# Designing an antibody Fv against bleomycin resistance protein

A tryptophan on a β-strand is the landmark of this site on the bacterial bleomycin resistance protein. The site also includes several methionines and a helical stretch rich in acidic residues.

Target sequence: MKFHKLTPNLLVGDITASIDFYCNVLGFQQMMTVPETPPFDWAMLQHGEVMVMLQSRQSLGDELPELQALPGGGALLLYINVDDVDGLYAAVKDKMPVRKGLEETFYGMREFSVTDPDGFLLTFAQETRQT

Starting Fv: VH: QVQLLESGGKLVKPGGSLRLSCAASGFTVGYFPMIWIRQAPGKGLEWISYISPSVDLTIYADSLMGRFTISRDNAKNSLYLQMNSLRTEDTAVYYCARRLLFLQQLLSGEDNSDHWGQGTLVTVSS VL: DIVMTQSPLSLPVTPGEPASISCRSSQSVGSSGISDRLEWYLQKPGQSPQLLIYLASYRASGVPDRFSGSGSGTDFTLKISRVEAEDAGVYYCMQSRGGRYTFGGGTKVEIK

Computed backbone of the complex, before any changes:
Amino acid sequence: MKFHKLTPNLLVGDITASIDFYCNVLGFQQMMTVPETPPFDWAMLQHGEVMVMLQSRQSLGDELPELQALPGGGALLLYINVDDVDGLYAAVKDKMPVRKGLEETFYGMREFSVTDPDGFLLTFAQETRQT
Amino acid sequence: QVQLLESGGKLVKPGGSLRLSCAASGFTVGYFPMIWIRQAPGKGLEWISYISPSVDLTIYADSLMGRFTISRDNAKNSLYLQMNSLRTEDTAVYYCARRLLFLQQLLSGEDNSDHWGQGTLVTVSS
Amino acid sequence: DIVMTQSPLSLPVTPGEPASISCRSSQSVGSSGISDRLEWYLQKPGQSPQLLIYLASYRASGVPDRFSGSGSGTDFTLKISRVEAEDAGVYYCMQSRGGRYTFGGGTKVEIK
Repeated sequence: MKFHKLTPNLLVGDITASIDFYCNVLGFQQMMTVPETPPFDWAMLQHGEVMVMLQSRQSLGDELPELQALPGGGALLLYINVDDVDGLYAAVKDKMPVRKGLEETFYGMREFSVTDPDGFLLTFAQETRQT
Repeated sequence: QVQLLESGGKLVKPGGSLRLSCAASGFTVGYFPMIWIRQAPGKGLEWISYISPSVDLTIYADSLMGRFTISRDNAKNSLYLQMNSLRTEDTAVYYCARRLLFLQQLLSGEDNSDHWGQGTLVTVSS
Repeated sequence: DIVMTQSPLSLPVTPGEPASISCRSSQSVGSSGISDRLEWYLQKPGQSPQLLIYLASYRASGVPDRFSGSGSGTDFTLKISRVEAEDAGVYYCMQSRGGRYTFGGGTKVEIK
């Protein structure tokens, strides 16, 4: 048995703000929403091979009442490999504060981090290894 | 194939107790919200209770709170309804049903057209 | 609890004619930033209920396009553009907001 894809579905408080962050700050493309016009329950966003889904607290909480009182964000960090981490950093740092600036790590990655509107952590990384 | 099979319905005197069972096949009962619904003879549908996936959050219709208890046994892939202090008004066909979360519906193309069980008749009569 | 009120209670219809069923909720089931958690079911005599419409307007798998749902907030409508003999039965609306479910009282559709 082989797993093929992982697509996180993030619980968000203000889905419009989250769509704006992922699309206009991080460059994701909005692929689908339900309903097609605001206000939205759910959205699917894509950047290259990476997909993220967002579901509003109201929509998810209405079907799973045990989640209504949970805080947004949490103990989740998304580690995302990218082709041009320096270009992305330059674009992001001009639009909002970064959580952790661009640096090279001991494990051979050049990376930086941001926090999304709900507190989910995103680290964008590119290999620095030379042949 | 998804199937739900209710059992345990029978004739019971007022004030008695009865446990209904719902055996699930074709899916894992703990991954979905599950509900009980009843229909008295010649009457409409009435929701009874809800149990959340994976955790033991339970919700009951206001008129039935305190008399009925929903539970799940993941090892037997089964849902239960414990009914106490039965009244003649509890006479009905009892159905269990699986609910799909929004994301499950969207990604699978399935909807809540999954069959309810055929039901099990509870008759409360002296 | 949210009360769901259906009208009419009984609806005789000539085959080929349109039919319209109303469902009204005592509280919003989705307005103000959430989708309407409203479903329509058909129960044919001797059968379990079958889903026709979910999220107020989406047709369930295998449901003919003569069925359509509309409305938002507190007022919802199920329409059958051309009623057929197999459409006879009792129609129920249902809301499922917050894990609490409430059915309408039902509308019996009879084919004349």

Every structure and outcome here is computed by a prediction model, and none is measured. Numbering is sequential along each chain and follows no antibody scheme. Binder residues are marked heavy or light; unmarked ones, such as the tryptophan W42, belong to the target.

At the start, heavy CDR-H3 lies against W42, heavy CDR-H2 covers L64 to E66, and the light chain reaches D41, Q58, S59, D62 and E63. Each round mutates the running best.

## Round 1: heavy S52→G / heavy L57→F / light G98→K

This variant comes out ahead in the prediction and becomes the running best. Heavy F57 rests on P65 and E66 as the leucine did, heavy G52 still only grazes E66, and light K98 keeps the backbone hydrogen bond with D62. Elsewhere, light R37 gains a salt bridge to D41. A lysine may suit these acidic surroundings, but no mutation is tested alone.

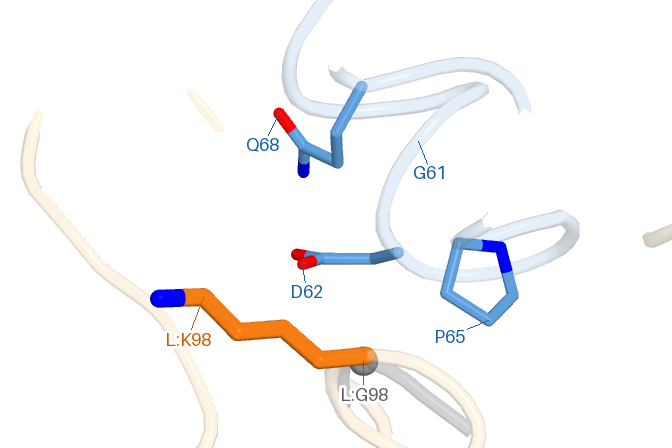
Light G98→K, with the old residue in gray, the new one in orange, and target G61, D62, P65 and Q68 in blue. Throughout, dashed lines are the polar contacts of just the one model drawn; the description keeps to bonds found in a majority of the models.

## Round 2: heavy P53→G / heavy L101→P

By the model, the Fv is now more likely to bind, and both mutations carry forward. Heavy position 53 trades packing against L64 for a backbone hydrogen bond to E66, perhaps because removing proline frees the backbone amide. Heavy P101 keeps the leucine's contact with L64 but not with E63.

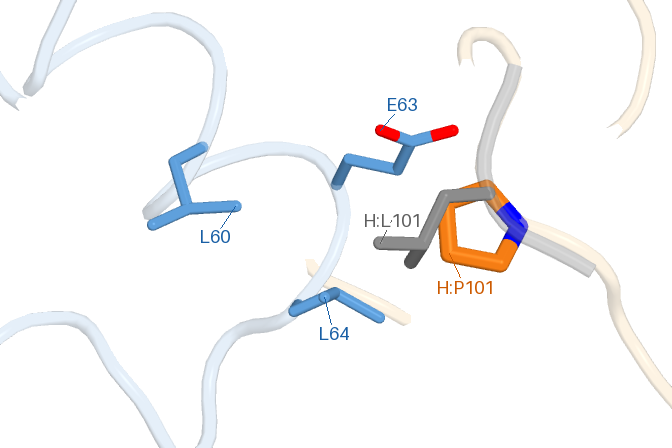
Heavy L101→P beside target L60, E63 and L64.

## Round 3: heavy Q105→R / light G33→S / light D36→N

The prediction puts this set ahead, so all three join the running best. Light S33 settles against Q58, which the glycine only brushed. Heavy position 105 and light position 36 have no stable target contact before or after. Both changes make the Fv more positive, which could help against an acidic site.

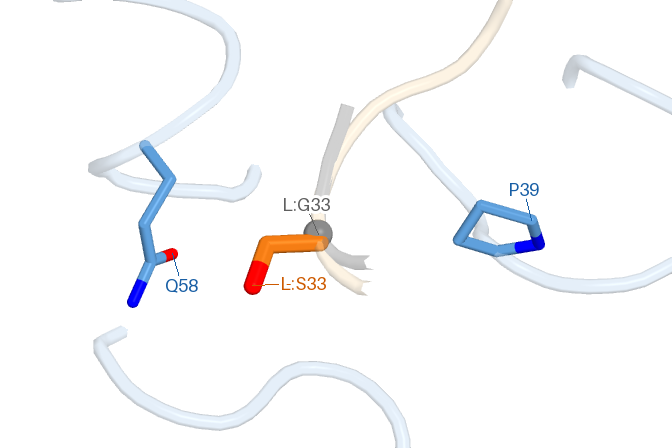
Light G33→S with target P39 and Q58.

## Round 4: heavy P33→R / heavy Y50→I / light S33→F

The variant falls far behind in the prediction and is dropped. Heavy R33 adds a salt bridge to E63, but heavy I50 loses the tyrosine's hold on P65 and E66, and light F33 loses Q58. The pose shifts, and the hydrogen bond from heavy G53 to E66 disappears. The new charge pair apparently cannot make up for these losses.

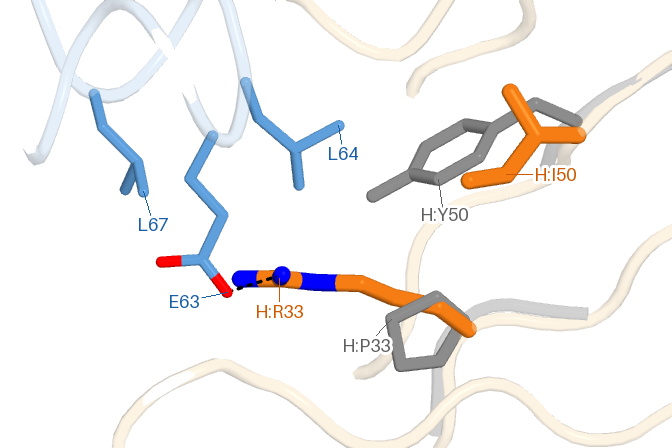
Heavy P33→R / heavy Y50→I near target E63, L64 and L67, with the old binder laid onto the new pose.

## Round 5: heavy G53→L / light S96→R

Binding is less likely by the model, and the running best stands. Heavy L53 retains the backbone bond to E66, while light R96 forms a salt bridge with E63 that the serine lacked. However, heavy V55 comes off E66 and heavy L107 off W42. The larger side chains may unsettle packing elsewhere.

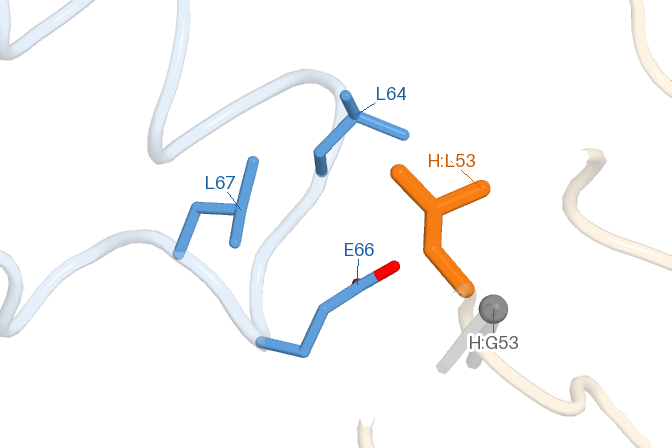
Heavy G53→L alongside target L64, E66 and L67.

## Round 6: heavy F57→M / light S32→D / light S35→V

This combination comes out behind in the prediction and is not kept. Light V35 touches P35, P39 and D41 but lacks both hydrogen bonds that the serine made to D41, a plausible cost. Light D32 remains at the fringe near P39 and adds negative charge. Heavy M57 preserves the contacts with P65 and E66.

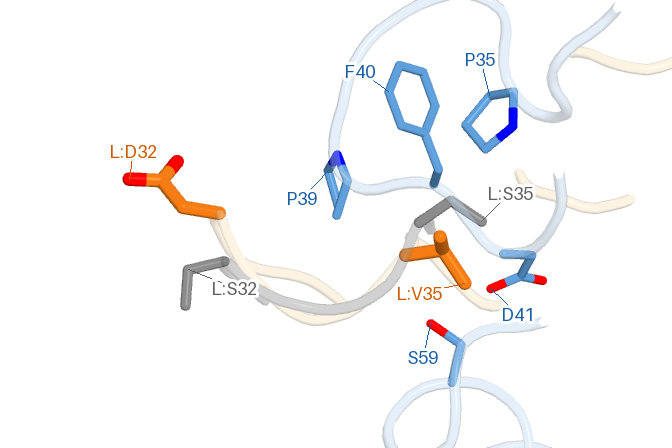
Light S35→V / light S32→D with target P35, P39, F40, D41 and S59.

## Round 7: heavy F57→L / heavy R105→L / light K98→G

The model finds this Fv far less likely to bind, so it is set aside. Heavy L57 still meets P65 and E66, light G98 keeps the backbone bond to D62 while losing the lysine's packing, and heavy position 105 stays out of steady contact. These small changes hardly explain the drop; removing two positive charges might.

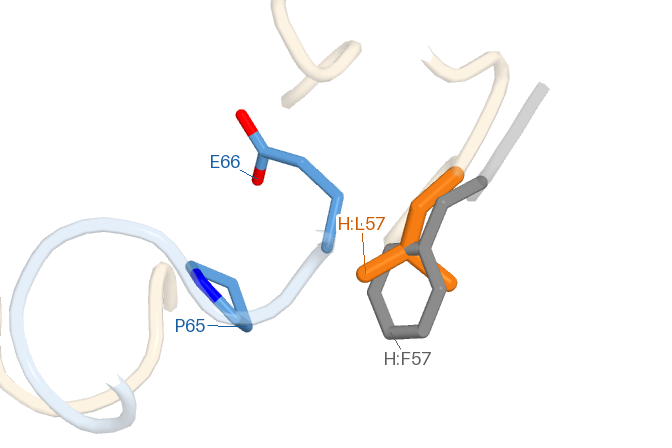
Heavy F57→L next to target P65 and E66.

## Round 8: heavy F57→L / light K98→R

The prediction is about level, leaving the running best unchanged. Heavy L57 covers the same residues as the phenylalanine, and light R98 keeps the backbone bond but not the packing with D62. Since leucine is tolerated here, round 7's loss probably stems from heavy R105→L, light K98→G or both.

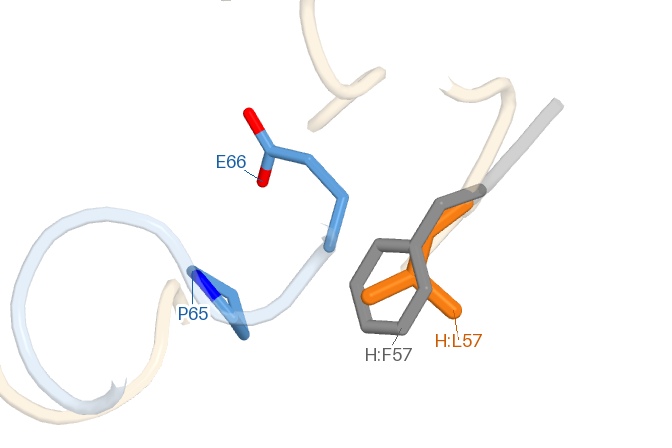
Target P65 and E66 beside heavy F57→L.

## Round 9: heavy G53→A / heavy P101→S

This pair is about as likely to bind as the running best, by the model, and is not adopted. Heavy A53 maintains the backbone bond to E66. Heavy S101 gives up L64 and only skims E63, suggesting that the proline's packing is dispensable.

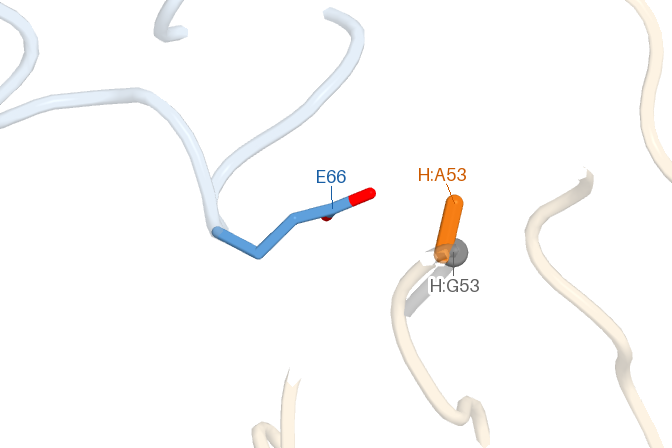
Heavy G53→A with target E66.

## Round 10: heavy V55→L / heavy L106→F / light R37→S

These mutations leave the design far behind in the prediction, and none is retained. Light S37 loses the arginine's whole network: salt bridges to D41 and D62 and hydrogen bonds to S59. Heavy L55 also lacks the valine's contact with E66. Heavy F106 extends from W42 onto M32 and V34, but the broader hydrophobic contact seems unable to compensate.

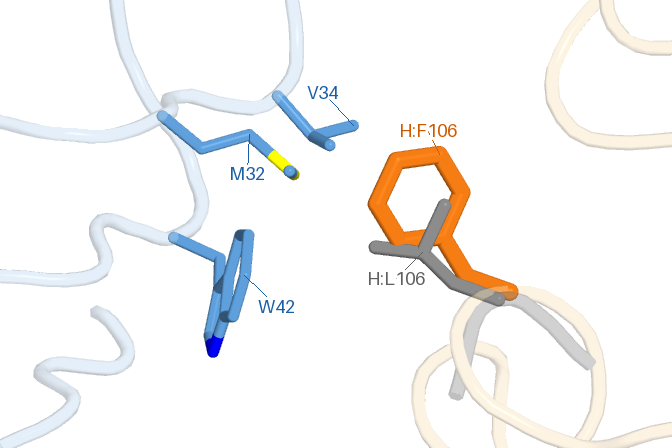
Heavy L106→F among target M32, V34 and W42.

## Round 11: heavy Y50→I / light S33→Q

Modelled binding becomes far less likely, and the running best holds. Light Q33 exchanges packing against Q58 for hydrogen bonds to I15 and S56. Heavy I50 again loses P65 and E66. The tyrosine's removal is a likely cause, although both rounds with this isoleucine also change light S33.

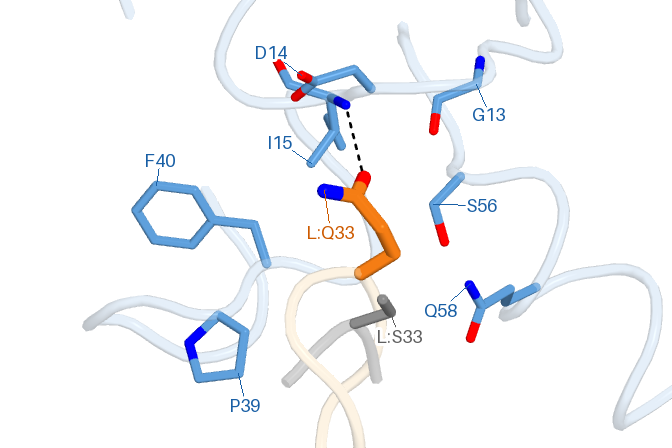
Light S33→Q amid target residues including I15, S56 and Q58.

## Round 12: heavy L106→W / heavy L107→G / light S35→R

In the prediction this variant trails by a wide margin and is discarded. Heavy W106 adds M32 and V34, but heavy G107 loses W42 and M53, and heavy F102 leaves V34, D41 and W42. The bulky tryptophan may displace that phenylalanine. Light R35 replaces the serine's hydrogen bonds to D41 with a salt bridge.

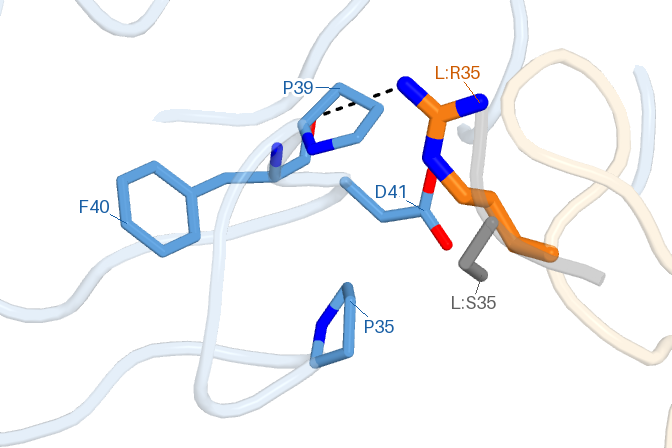
Light S35→R near target P35, P39, F40 and D41.

## Round 13: heavy L103→K / light R37→S / light L55→F

The result is far less likely to bind, by the model, and goes no further. Heavy K103 keeps W42 and gains contacts that include a hydrogen bond to Q55 and a salt bridge to E63, though a charge may be costly in this hydrophobic patch. Light S37 again forfeits D41, S59 and D62. Light F55 loses only glancing contacts with V34 and D41.

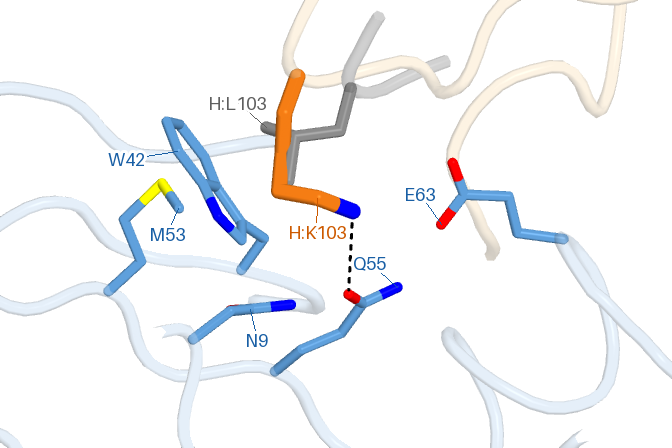
Heavy L103→K with target N9, W42, M53, Q55 and E63.

## Round 14: heavy Y50→R / heavy F57→V / heavy P101→S

The model sees roughly a tie, so the running best remains. Heavy R50 replaces the tyrosine's contacts with a salt bridge to E66 and a hydrogen bond to the E63 backbone. Heavy V57 retains only E66, and heavy S101 lets go of L64. Unlike isoleucine, arginine still reaches E66 from heavy position 50, which may be why it is tolerated.

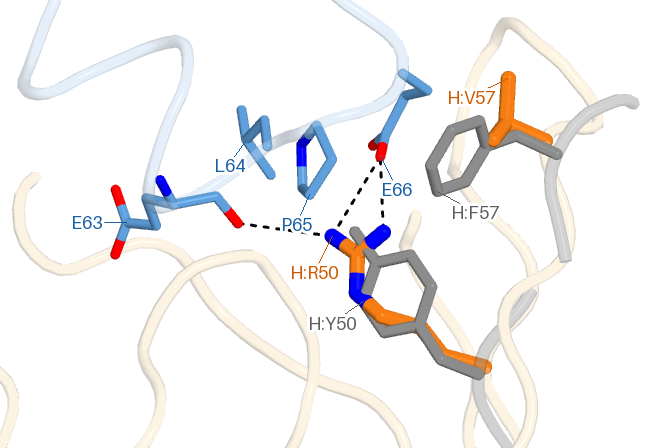
Heavy Y50→R / heavy F57→V along target E63, L64, P65 and E66.

## Round 15: heavy I59→L / heavy F102→A / heavy L103→G

This set lands far behind in the prediction and is left out. Heavy A102 keeps the backbone bond to E63 but loses the ring's packing against V34, D41, W42 and E63. Heavy G103 no longer holds W42, while heavy position 59 stays marginal at P65. Uncovering the tryptophan is the likeliest explanation.

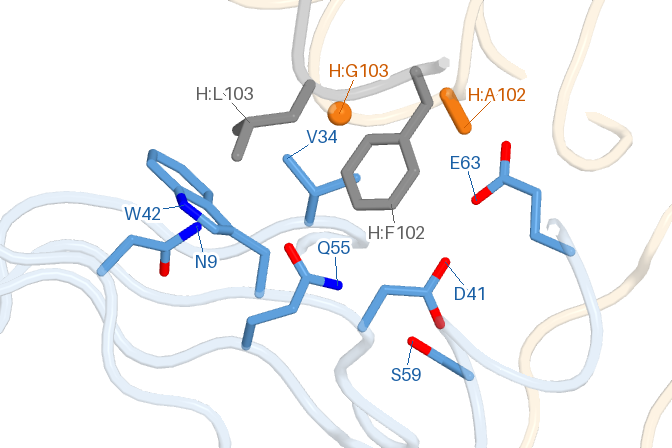
Heavy F102→A / heavy L103→G with target residues including V34, D41, W42 and E63.

## Round 16: heavy F57→L / heavy L103→S / light R97→T

By the model, binding is much less likely, and the mutations are not carried forward. Light T97 touches D62 without the arginine's salt bridge. Heavy S103 keeps W42 and adds M53, but offers little hydrophobic surface. Either could be responsible; heavy L57, still on P65 and E66, is tolerated in round 8.

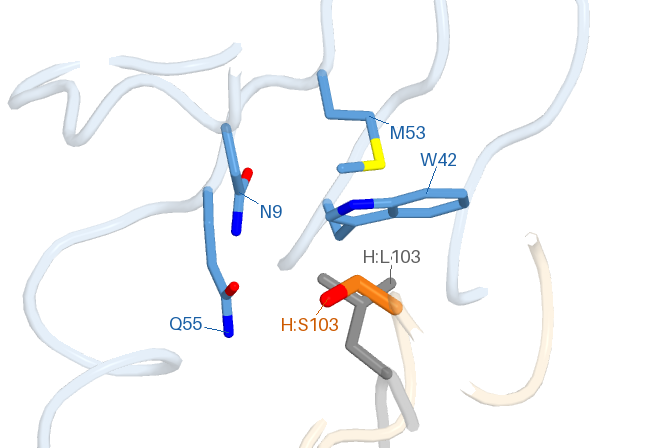
Heavy L103→S beside target N9, W42, M53 and Q55.

## The overall best design

The best design combines the mutations of rounds 1 to 3: heavy S52→G / P53→G / L57→F / L101→P / Q105→R and light G33→S / D36→N / G98→K. It comes out far ahead of the start in the prediction, with a confidently modelled interface.

Final Fv: VH: QVQLLESGGKLVKPGGSLRLSCAASGFTVGYFPMIWIRQAPGKGLEWISYIGGSVDFTIYADSLMGRFTISRDNAKNSLYLQMNSLRTEDTAVYYCARRLPFLQRLLSGEDNSDHWGQGTLVTVSS VL: DIVMTQSPLSLPVTPGEPASISCRSSQSVGSSSISNRLEWYLQKPGQSPQLLIYLASYRASGVPDRFSGSGSGTDFTLKISRVEAEDAGVYYCMQSRKGRYTFGGGTKVEIK

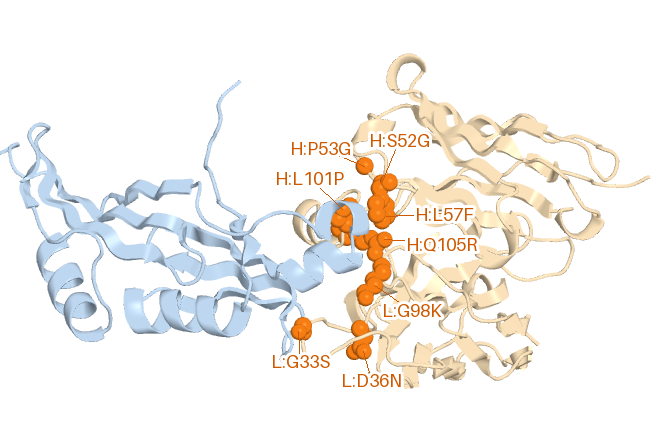
The final complex, with the target in pale blue, the binder in pale orange, and side chains that differ from the start as orange spheres.

## What this target wants from a binder

Because every round combines mutations, preferences at single positions are inferences. Around W42, the predictions favor hydrophobic cover: an aromatic ring at heavy 102 and leucines at heavy 103, 106 and 107.

At the acidic residues, they favor specific polar partners. Light R37 bridges D41 and D62, light R97 pairs with D62, and light S35 hydrogen-bonds to D41. Positive charge at light 98, heavy 105 or both also appears helpful. E66 is best served by a long polar side chain at heavy 50, tyrosine or arginine, and a small residue at heavy 53. Heavy 57 accepts several hydrophobic side chains, and heavy 101 accepts proline or serine.

The predictions argue against shrinking or charging the W42 cover, removing the light-chain arginines, or placing isoleucine at heavy 50. Extra bulk or a new salt bridge is no sign of improvement when established contacts are lost along with it.